Interviewer: The target is an ATPase, or possibly one domain of it: MAVQLVSADSLARSNGVKIVVYGRSGLGKTMLACTMPNPIVLSAESGMLSLKRDNIERIWGPNNPSITYDIPVIQINTVEDLVAAETYLRTDPQGMQFNPILDSATEIAEQVLANAKKQVKDPRQAYGELIEQMTKTIKAFRDLPGRHVLLNFKEERSKDEGTGLTLAGPSMPGQKMGPATPYLTDEVFQLFIGQNPDGSKYRAFRTQPDFNADAKDRSGCLDEVEMPHIGHIINKIMGNGPQQQQ

The starting binder is a 125-residue nanobody: QVQLVESGGGLVQTGGSLRLSCAASGRTSSIKSMGWFRQAPGKEREFVSSIILSDGSTFYANSVKGRFTISRDNAKNTVYLQMNSLKAEDTAVYYCAATGFRLINGFRPSLYQYWGQGTQVTVSS

Predicted starting complex, target first:
């Protein structure tokens, strides 16, 4: 009975699932928070109309056991706000029970940069240092041990000069942060609108790359198109790990 | 370190009014939101109201919306809870709480780092 009997799968499962989601405005990225177990939302907005109980109930019904209806929200105006929230989630015994959603990391960065530009005479130097600090802090949220983490981003479409094709991907301010975002996590999904044969529309995650959209699922456990429910995604990834027959 | 001291509790008849005060002292510049919770005997502590100190945004539990008003006086580092149209079910110990976060939905006690000792509110028929 050696101390090293803990499987690599057990150790990986203890780290939690880290997910990037990006999508166009109005597709319901904010609403994904109610599908996270034990959620806490970090937001640049002063109000969260999408997360009012009536809106959650309209989509998921009033007593869905997979849904959280009363979701705490921390408003982020400055990088210091973001750092304080990360510290709480990392070090406070009650904070360690939450699974954070940055909704959206794009808007938080924009708000923090906008507020910082009001405070300096030479914004170019302050801008570069602040982008670096924002990047480090977003990575610290990703790396929270034992926590599921959702990083929401606005969608940006850019032309790939090598292929001439337009590719959808996550957006961030600054030239380096946006292109690096798909490498932050093993799970990168596009939230998109699809159309059924009868003409009705549905929302879904794209989990595999398309010639028009960036996406990634390193777990190998997901369908190419998934229901936009974070708890469901987590269960598929965590439930497909090796298990003892005992 | 922040200390919170509540005052203004007491006995009041149904339909009456009370105003609670919570004075903060110590490192008050670190506080971004304050709120009120209450606890009746044998029950869990429940959210009543909260306020973001910088912009005055307020939030209320459904059970008190329209009857209670939270307000602030930043110069005095004090928040108030004006309680009108009091009912027997409002009987509880009322606790002031404070946090270094701007909380839009601050209903979870675990989000507050500082707590007062509580003040009793009793609503009699």

What is the site like?

Designer: It centres on a target strand, Val73 to Gln75, the preceding loop from Asp70 to Pro72, and a helical face bearing Asp81, Ala84, Ala85 and Tyr88. Numbering is sequential along each chain, not an antibody scheme. All structures and outcomes here are computed, not measured.

Interviewer: The first binder mutation is p.Arg102Tyr, in CDR3. What happens?

Designer: Arg102 pairs backbones with target Gln75, touches Asn77 and forms a salt bridge with Asp81. The design is predicted to bind more weakly than the start. Tyrosine keeps the backbone bond, but both this position and binder Lys32 lose their salt bridges to target Asp81, which may explain the drop.

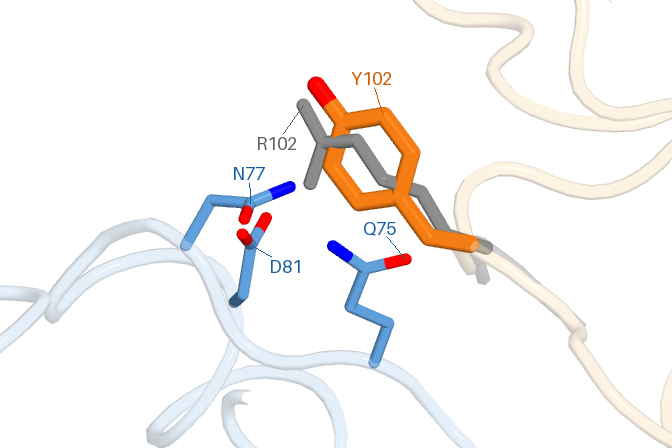
The p.Arg102Tyr site, with the old side chain gray, the new one orange, and target Gln75, Asn77 and Asp81 blue. The close-ups each come from a single predicted structure, whose polar contacts are dashed; the text follows the consensus of the predictions, so the two can differ.

Interviewer: What about p.Leu111Met, also in CDR3?

Designer: Leu111 rests against target Pro72 and Tyr88. The design scores level with the start, which remains the current lead. Methionine also reaches target Ile40, Ile74 and Phe98, but the extra hydrophobic contact apparently adds little.

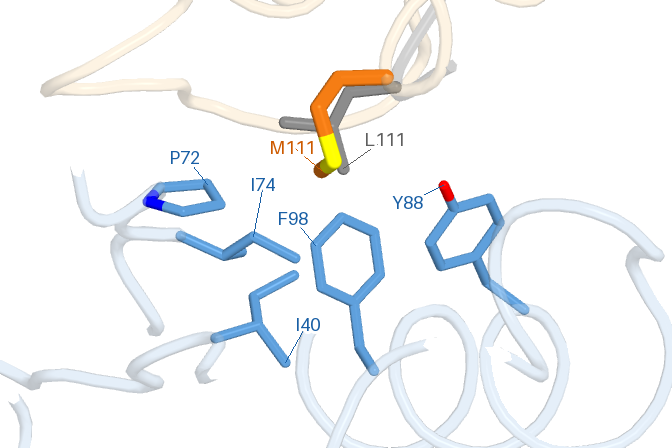
Mutation p.Leu111Met among target Ile40, Pro72, Ile74, Tyr88 and Phe98.

Interviewer: And p.Phe101Met with p.Arg102Gln?

Designer: Phe101 covers target Ile74, Ala84, Ala85 and Tyr88, beside the arginine's bridge to Asp81. This is expected to be a weaker binder than the current lead. Methionine loses both alanines, while glutamine hydrogen-bonds to target Gln75 and Asp81 without a charge pair. Either mutation could be responsible.

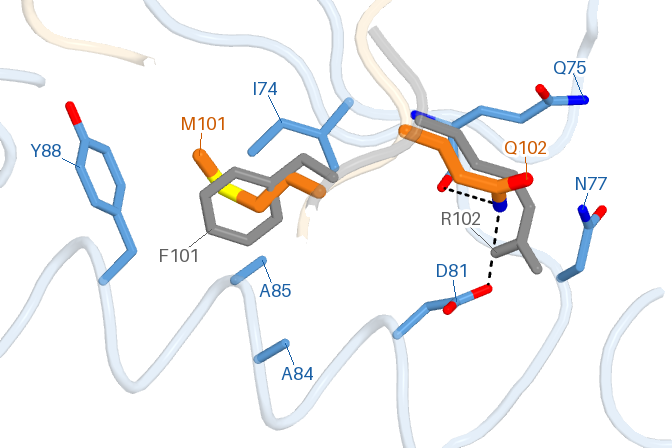
Mutations p.Phe101Met and p.Arg102Gln near target Ile74, Gln75, Asp81 and Tyr88.

Interviewer: Suppose p.Arg102Gln comes with p.Leu111Gln.

Designer: That replaces the arginine facing target Asp81 and the leucine against Pro72 and Tyr88. The design scores far below the current lead. No reliable binding arrangement emerges, so contacts cannot explain it, though a polar amide may suit the leucine's hydrophobic patch poorly.

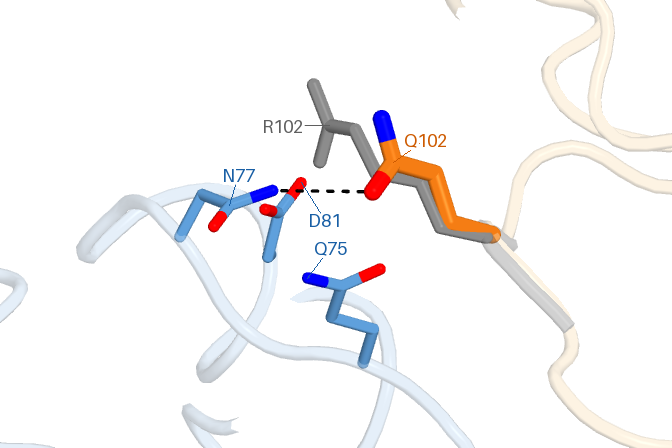
Mutation p.Arg102Gln with target Gln75, Asn77 and Asp81.

Interviewer: How does p.Phe101Val fare?

Designer: It removes the ring lying between target Ile74 and the helix. The design is predicted to bind more tightly and becomes the current lead. Valine retains target Ile74, Ala85 and Tyr88, binder Arg102 adds a hydrogen bond to target Gln75, and binder Gln113 reaches target Tyr88. A compact, branched side chain may let its neighbours settle closer.

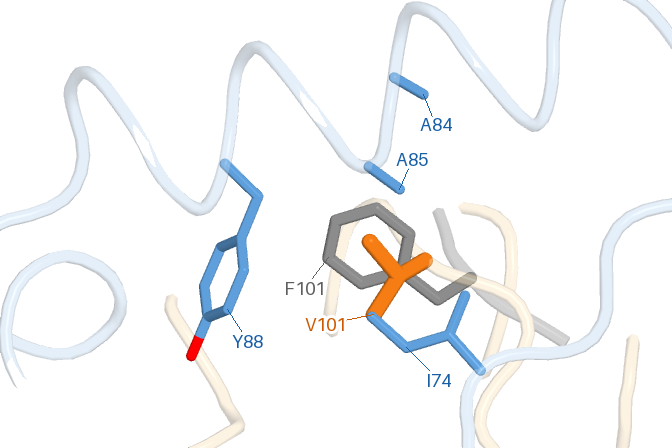
Mutation p.Phe101Val beside target Ile74, Ala84, Ala85 and Tyr88.

Interviewer: What does p.Gly106Leu do?

Designer: Gly106, in CDR3, only grazes target Asp70, Ile71 and Pro72. Predicted binding is about unchanged, so glycine stays. Leucine lies against all three, suggesting there is room here but little reward for filling it.

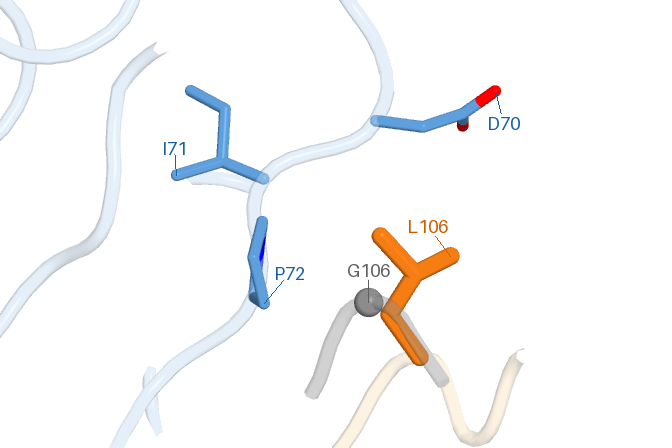
Mutation p.Gly106Leu beside target Asp70, Ile71 and Pro72.

Interviewer: And p.Leu111Ala?

Designer: In the current lead, Leu111 contacts target Pro72 and Phe98. The design scores below that lead. Alanine keeps target Pro72 and makes a backbone hydrogen bond to Tyr88 but loses Phe98, and binder Arg102 loses its salt bridge. A methyl group is probably too small for this patch.

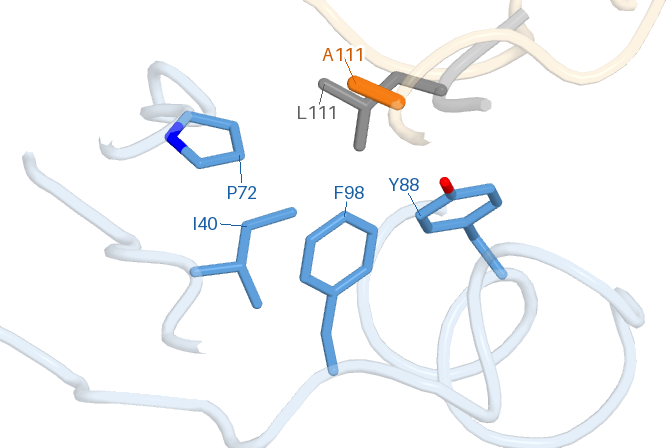
Mutation p.Leu111Ala with target Ile40, Pro72, Tyr88 and Phe98.

Interviewer: What about p.Gly100Asp plus p.Gly106His?

Designer: Both CDR3 glycines make only glancing contact, the first with target Ala84, the second with the Asp70 to Pro72 loop. The design is predicted to bind much more weakly. Aspartate still hardly meets the target, while histidine leans on that loop. These contacts don't explain the loss; reduced backbone freedom is one possibility.

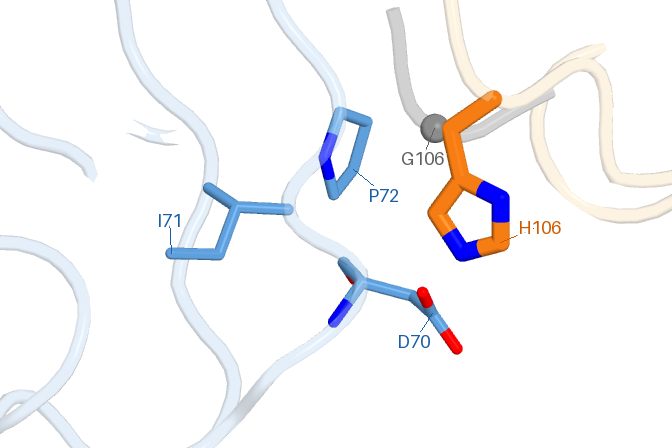
Mutation p.Gly106His near target Asp70, Ile71 and Pro72.

Interviewer: How about p.Tyr112Ser?

Designer: Tyr112, late in CDR3, just brushes target Gln94. The design is expected to be a weaker binder than the current lead. Serine's contact is equally faint, so the interface offers no explanation. Perhaps the ring supports the binder's own loop.

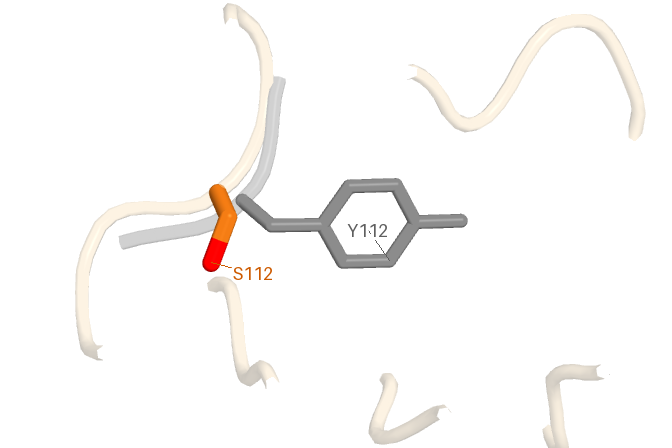
Mutation p.Tyr112Ser, with no target residue close enough to draw.

Interviewer: And p.Gly106Trp with p.Ser110Asp?

Designer: Gly106 skims the target loop, and Ser110 scarcely reaches target Tyr88, Gln94 and Phe98. The pair scores far below the current lead. Tryptophan finds no stable contact, aspartate hydrogen-bonds to target Gln97, and binder Ile104 loses target Ser46. Either the bulk or the charge might displace CDR3.

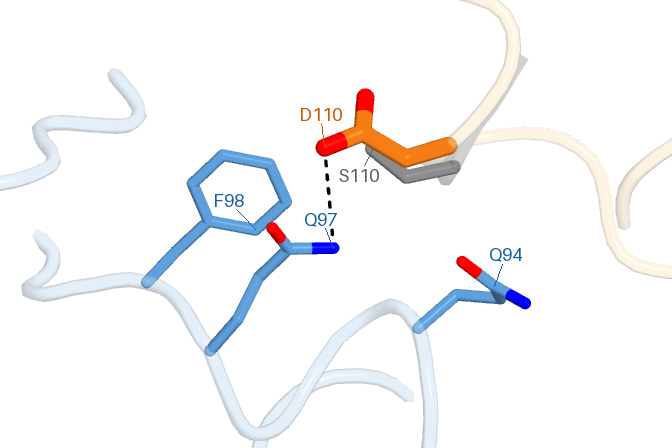
Mutation p.Ser110Asp with target Gln94, Gln97 and Phe98.

Interviewer: What happens with p.Arg102Asn and p.Asn105Gln?

Designer: Arg102 engages target Gln75 and Asp81, while Asn105 bonds to the backbones of target Ile71 and Val73. This design scores above the current lead and replaces it. Asn102 keeps the backbone pairing and hydrogen-bonds to target Asp81, so a positive charge there is not essential. Gln105 keeps its predecessor's bonds and adds the backbone of target Leu51. Its longer reach may help, but neither mutation is isolated.

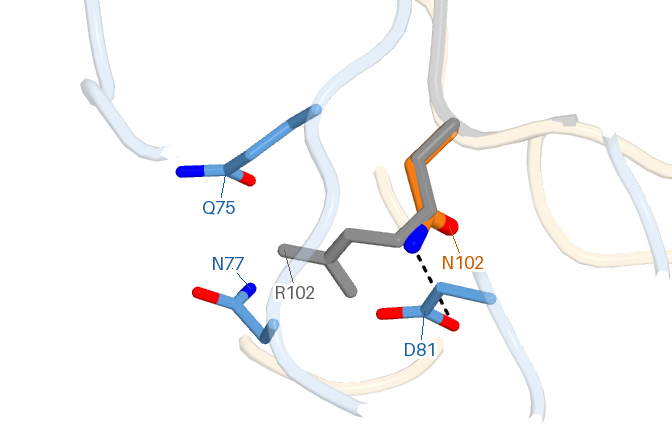
Mutation p.Arg102Asn beside target Gln75, Asn77 and Asp81.

Interviewer: What about p.Arg108Pro?

Designer: Arg108, in CDR3, now forms a salt bridge with target Asp70 and lies against Pro72 and Phe98. The design is expected to be a much weaker binder. Proline retains only target Pro72, and binder Gln105 loses its bond to target Ile71. Lost charge and a constrained backbone could both contribute.

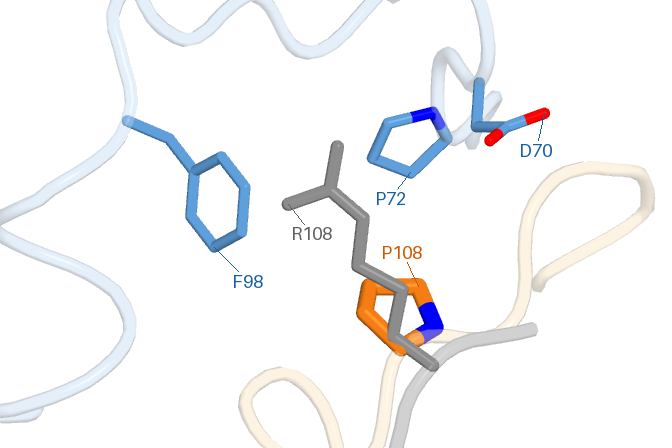
Mutation p.Arg108Pro near target Asp70, Pro72 and Phe98.

Interviewer: And p.Lys32Asn in CDR1 with p.Asp55Leu in CDR2?

Designer: Lys32 forms salt bridges with target Glu80 and Asp81 and touches Ala84; Asp55 hardly meets target Gln75. The design scores about the same, and neither mutation is kept. Asparagine has no lasting contact, and leucine grazes target Gln75 and Asn77. Binder Asn102 gains a bond to the target Gln75 backbone, possibly compensating.

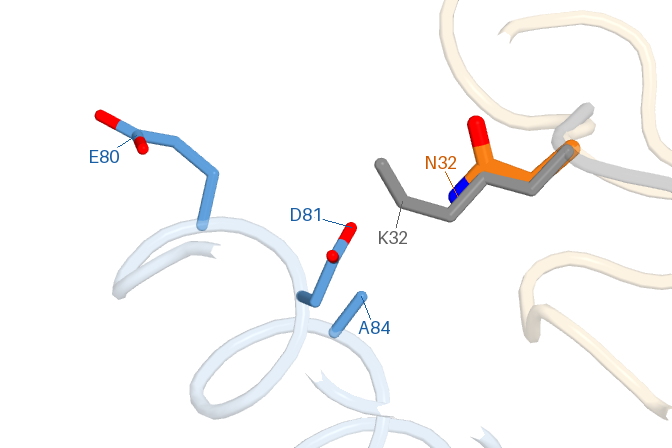
Mutation p.Lys32Asn with target Glu80, Asp81 and Ala84.

Interviewer: How do p.Ile104Val and p.Leu111Val fare together?

Designer: Ile104 touches target Ser46, Val73 and Gln75, pairing backbones with Val73; Leu111 sits on target Pro72 and Phe98. The design is predicted to bind more tightly, becoming the current lead. Both valines preserve those contacts, and Val111 adds a backbone hydrogen bond to target Tyr88. Binder Leu103 reaches target Pro72, while binder Gln105 gains a bond to the target Met48 backbone and loses one to Ile71. Shorter hydrophobic side chains may seat the loop better, though the credit cannot be divided.

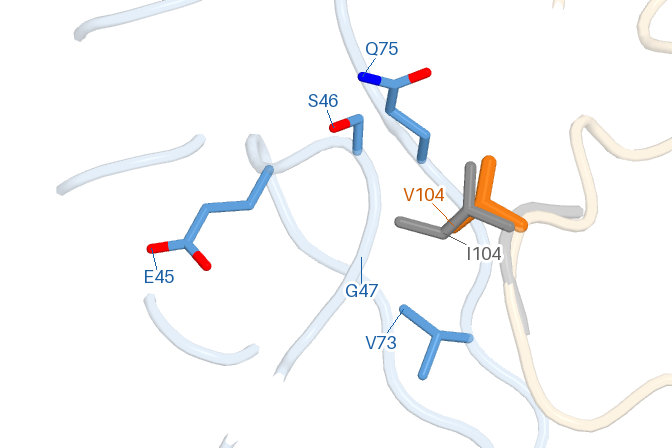
Mutation p.Ile104Val near target Ser46, Val73 and Gln75.

Interviewer: What does p.Ser110Phe do?

Designer: Ser110 sits at the fringe of target Tyr88, Gln94 and Phe98. Predicted binding holds about steady, so serine stays. Phenylalanine contacts target Gln94, Gln97 and Phe98, suggesting that covering this edge adds little.

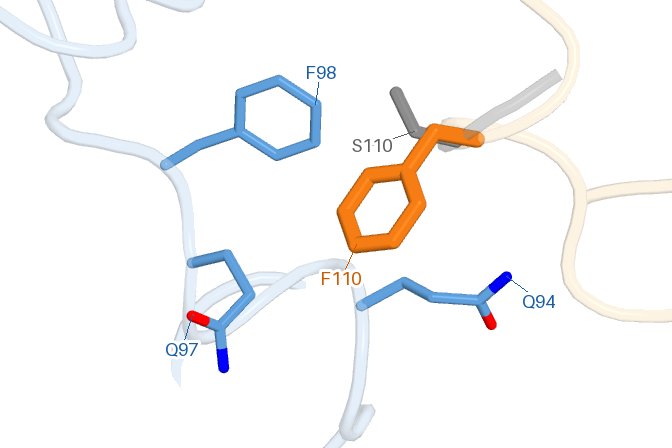
Mutation p.Ser110Phe beside target Gln94, Gln97 and Phe98.

Interviewer: And p.Gly106Ala with p.Arg108Ala?

Designer: Gly106 brushes the target loop, where Arg108 lies against target Asp70 and Pro72 and bonds to the Asp70 backbone. The design scores far below the current lead. Neither alanine makes firm contact, and binder Lys32 loses its bridge to target Asp81. Losing the arginine is a plausible cause, consistent with the proline result, but the glycine mutation may contribute.

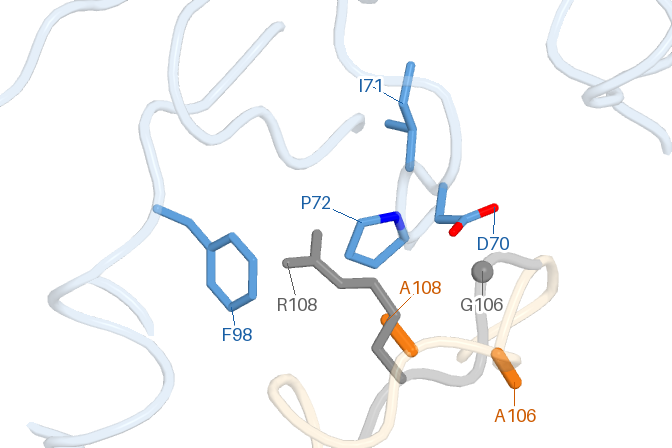
Mutations p.Gly106Ala and p.Arg108Ala with target Asp70, Ile71, Pro72 and Phe98.

Interviewer: Which design comes out best overall?

Designer: The one carrying p.Phe101Val, p.Arg102Asn, p.Ile104Val, p.Asn105Gln and p.Leu111Val. It has a confidently modelled interface and is predicted to bind far more tightly than the start. Its sequence is: QVQLVESGGGLVQTGGSLRLSCAASGRTSSIKSMGWFRQAPGKEREFVSSIILSDGSTFYANSVKGRFTISRDNAKNTVYLQMNSLKAEDTAVYYCAATGVNLVQGFRPSVYQYWGQGTQVTVSS

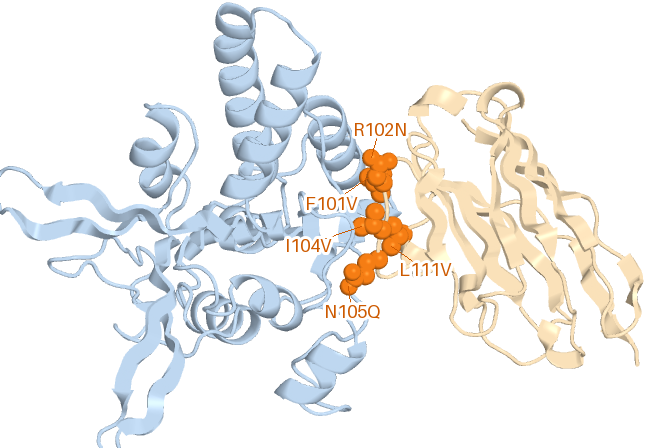
The whole final complex, target pale blue and binder pale orange, with side chains that differ from the start as orange spheres.

Interviewer: So what does this target want from a binder?

Designer: The predictions favor a CDR3 whose positions 102, 104 and 105 pair backbones with target Gln75 and Val73. Compact hydrophobic side chains suit the surrounding patches: valine at binder 101 against target Ile74, Ala85 and Tyr88, and valines jointly at binder 104 and 111. The amides of binder Asn102 and Gln105, also favored as a pair, supply hydrogen bonds to target Asp81 and loop backbone.

They also favor keeping binder Arg108 against target Asp70 and Pro72, and keeping binder Tyr112 despite its faint contact. In the binder, they disfavor tyrosine at 102, proline at 108 and alanine at 111, and suggest caution with glutamine at 111 or aspartate at 100 or 110, each seen only in paired mutations. Extra contact alone, at 106, 110 or 111, brings no predicted gain.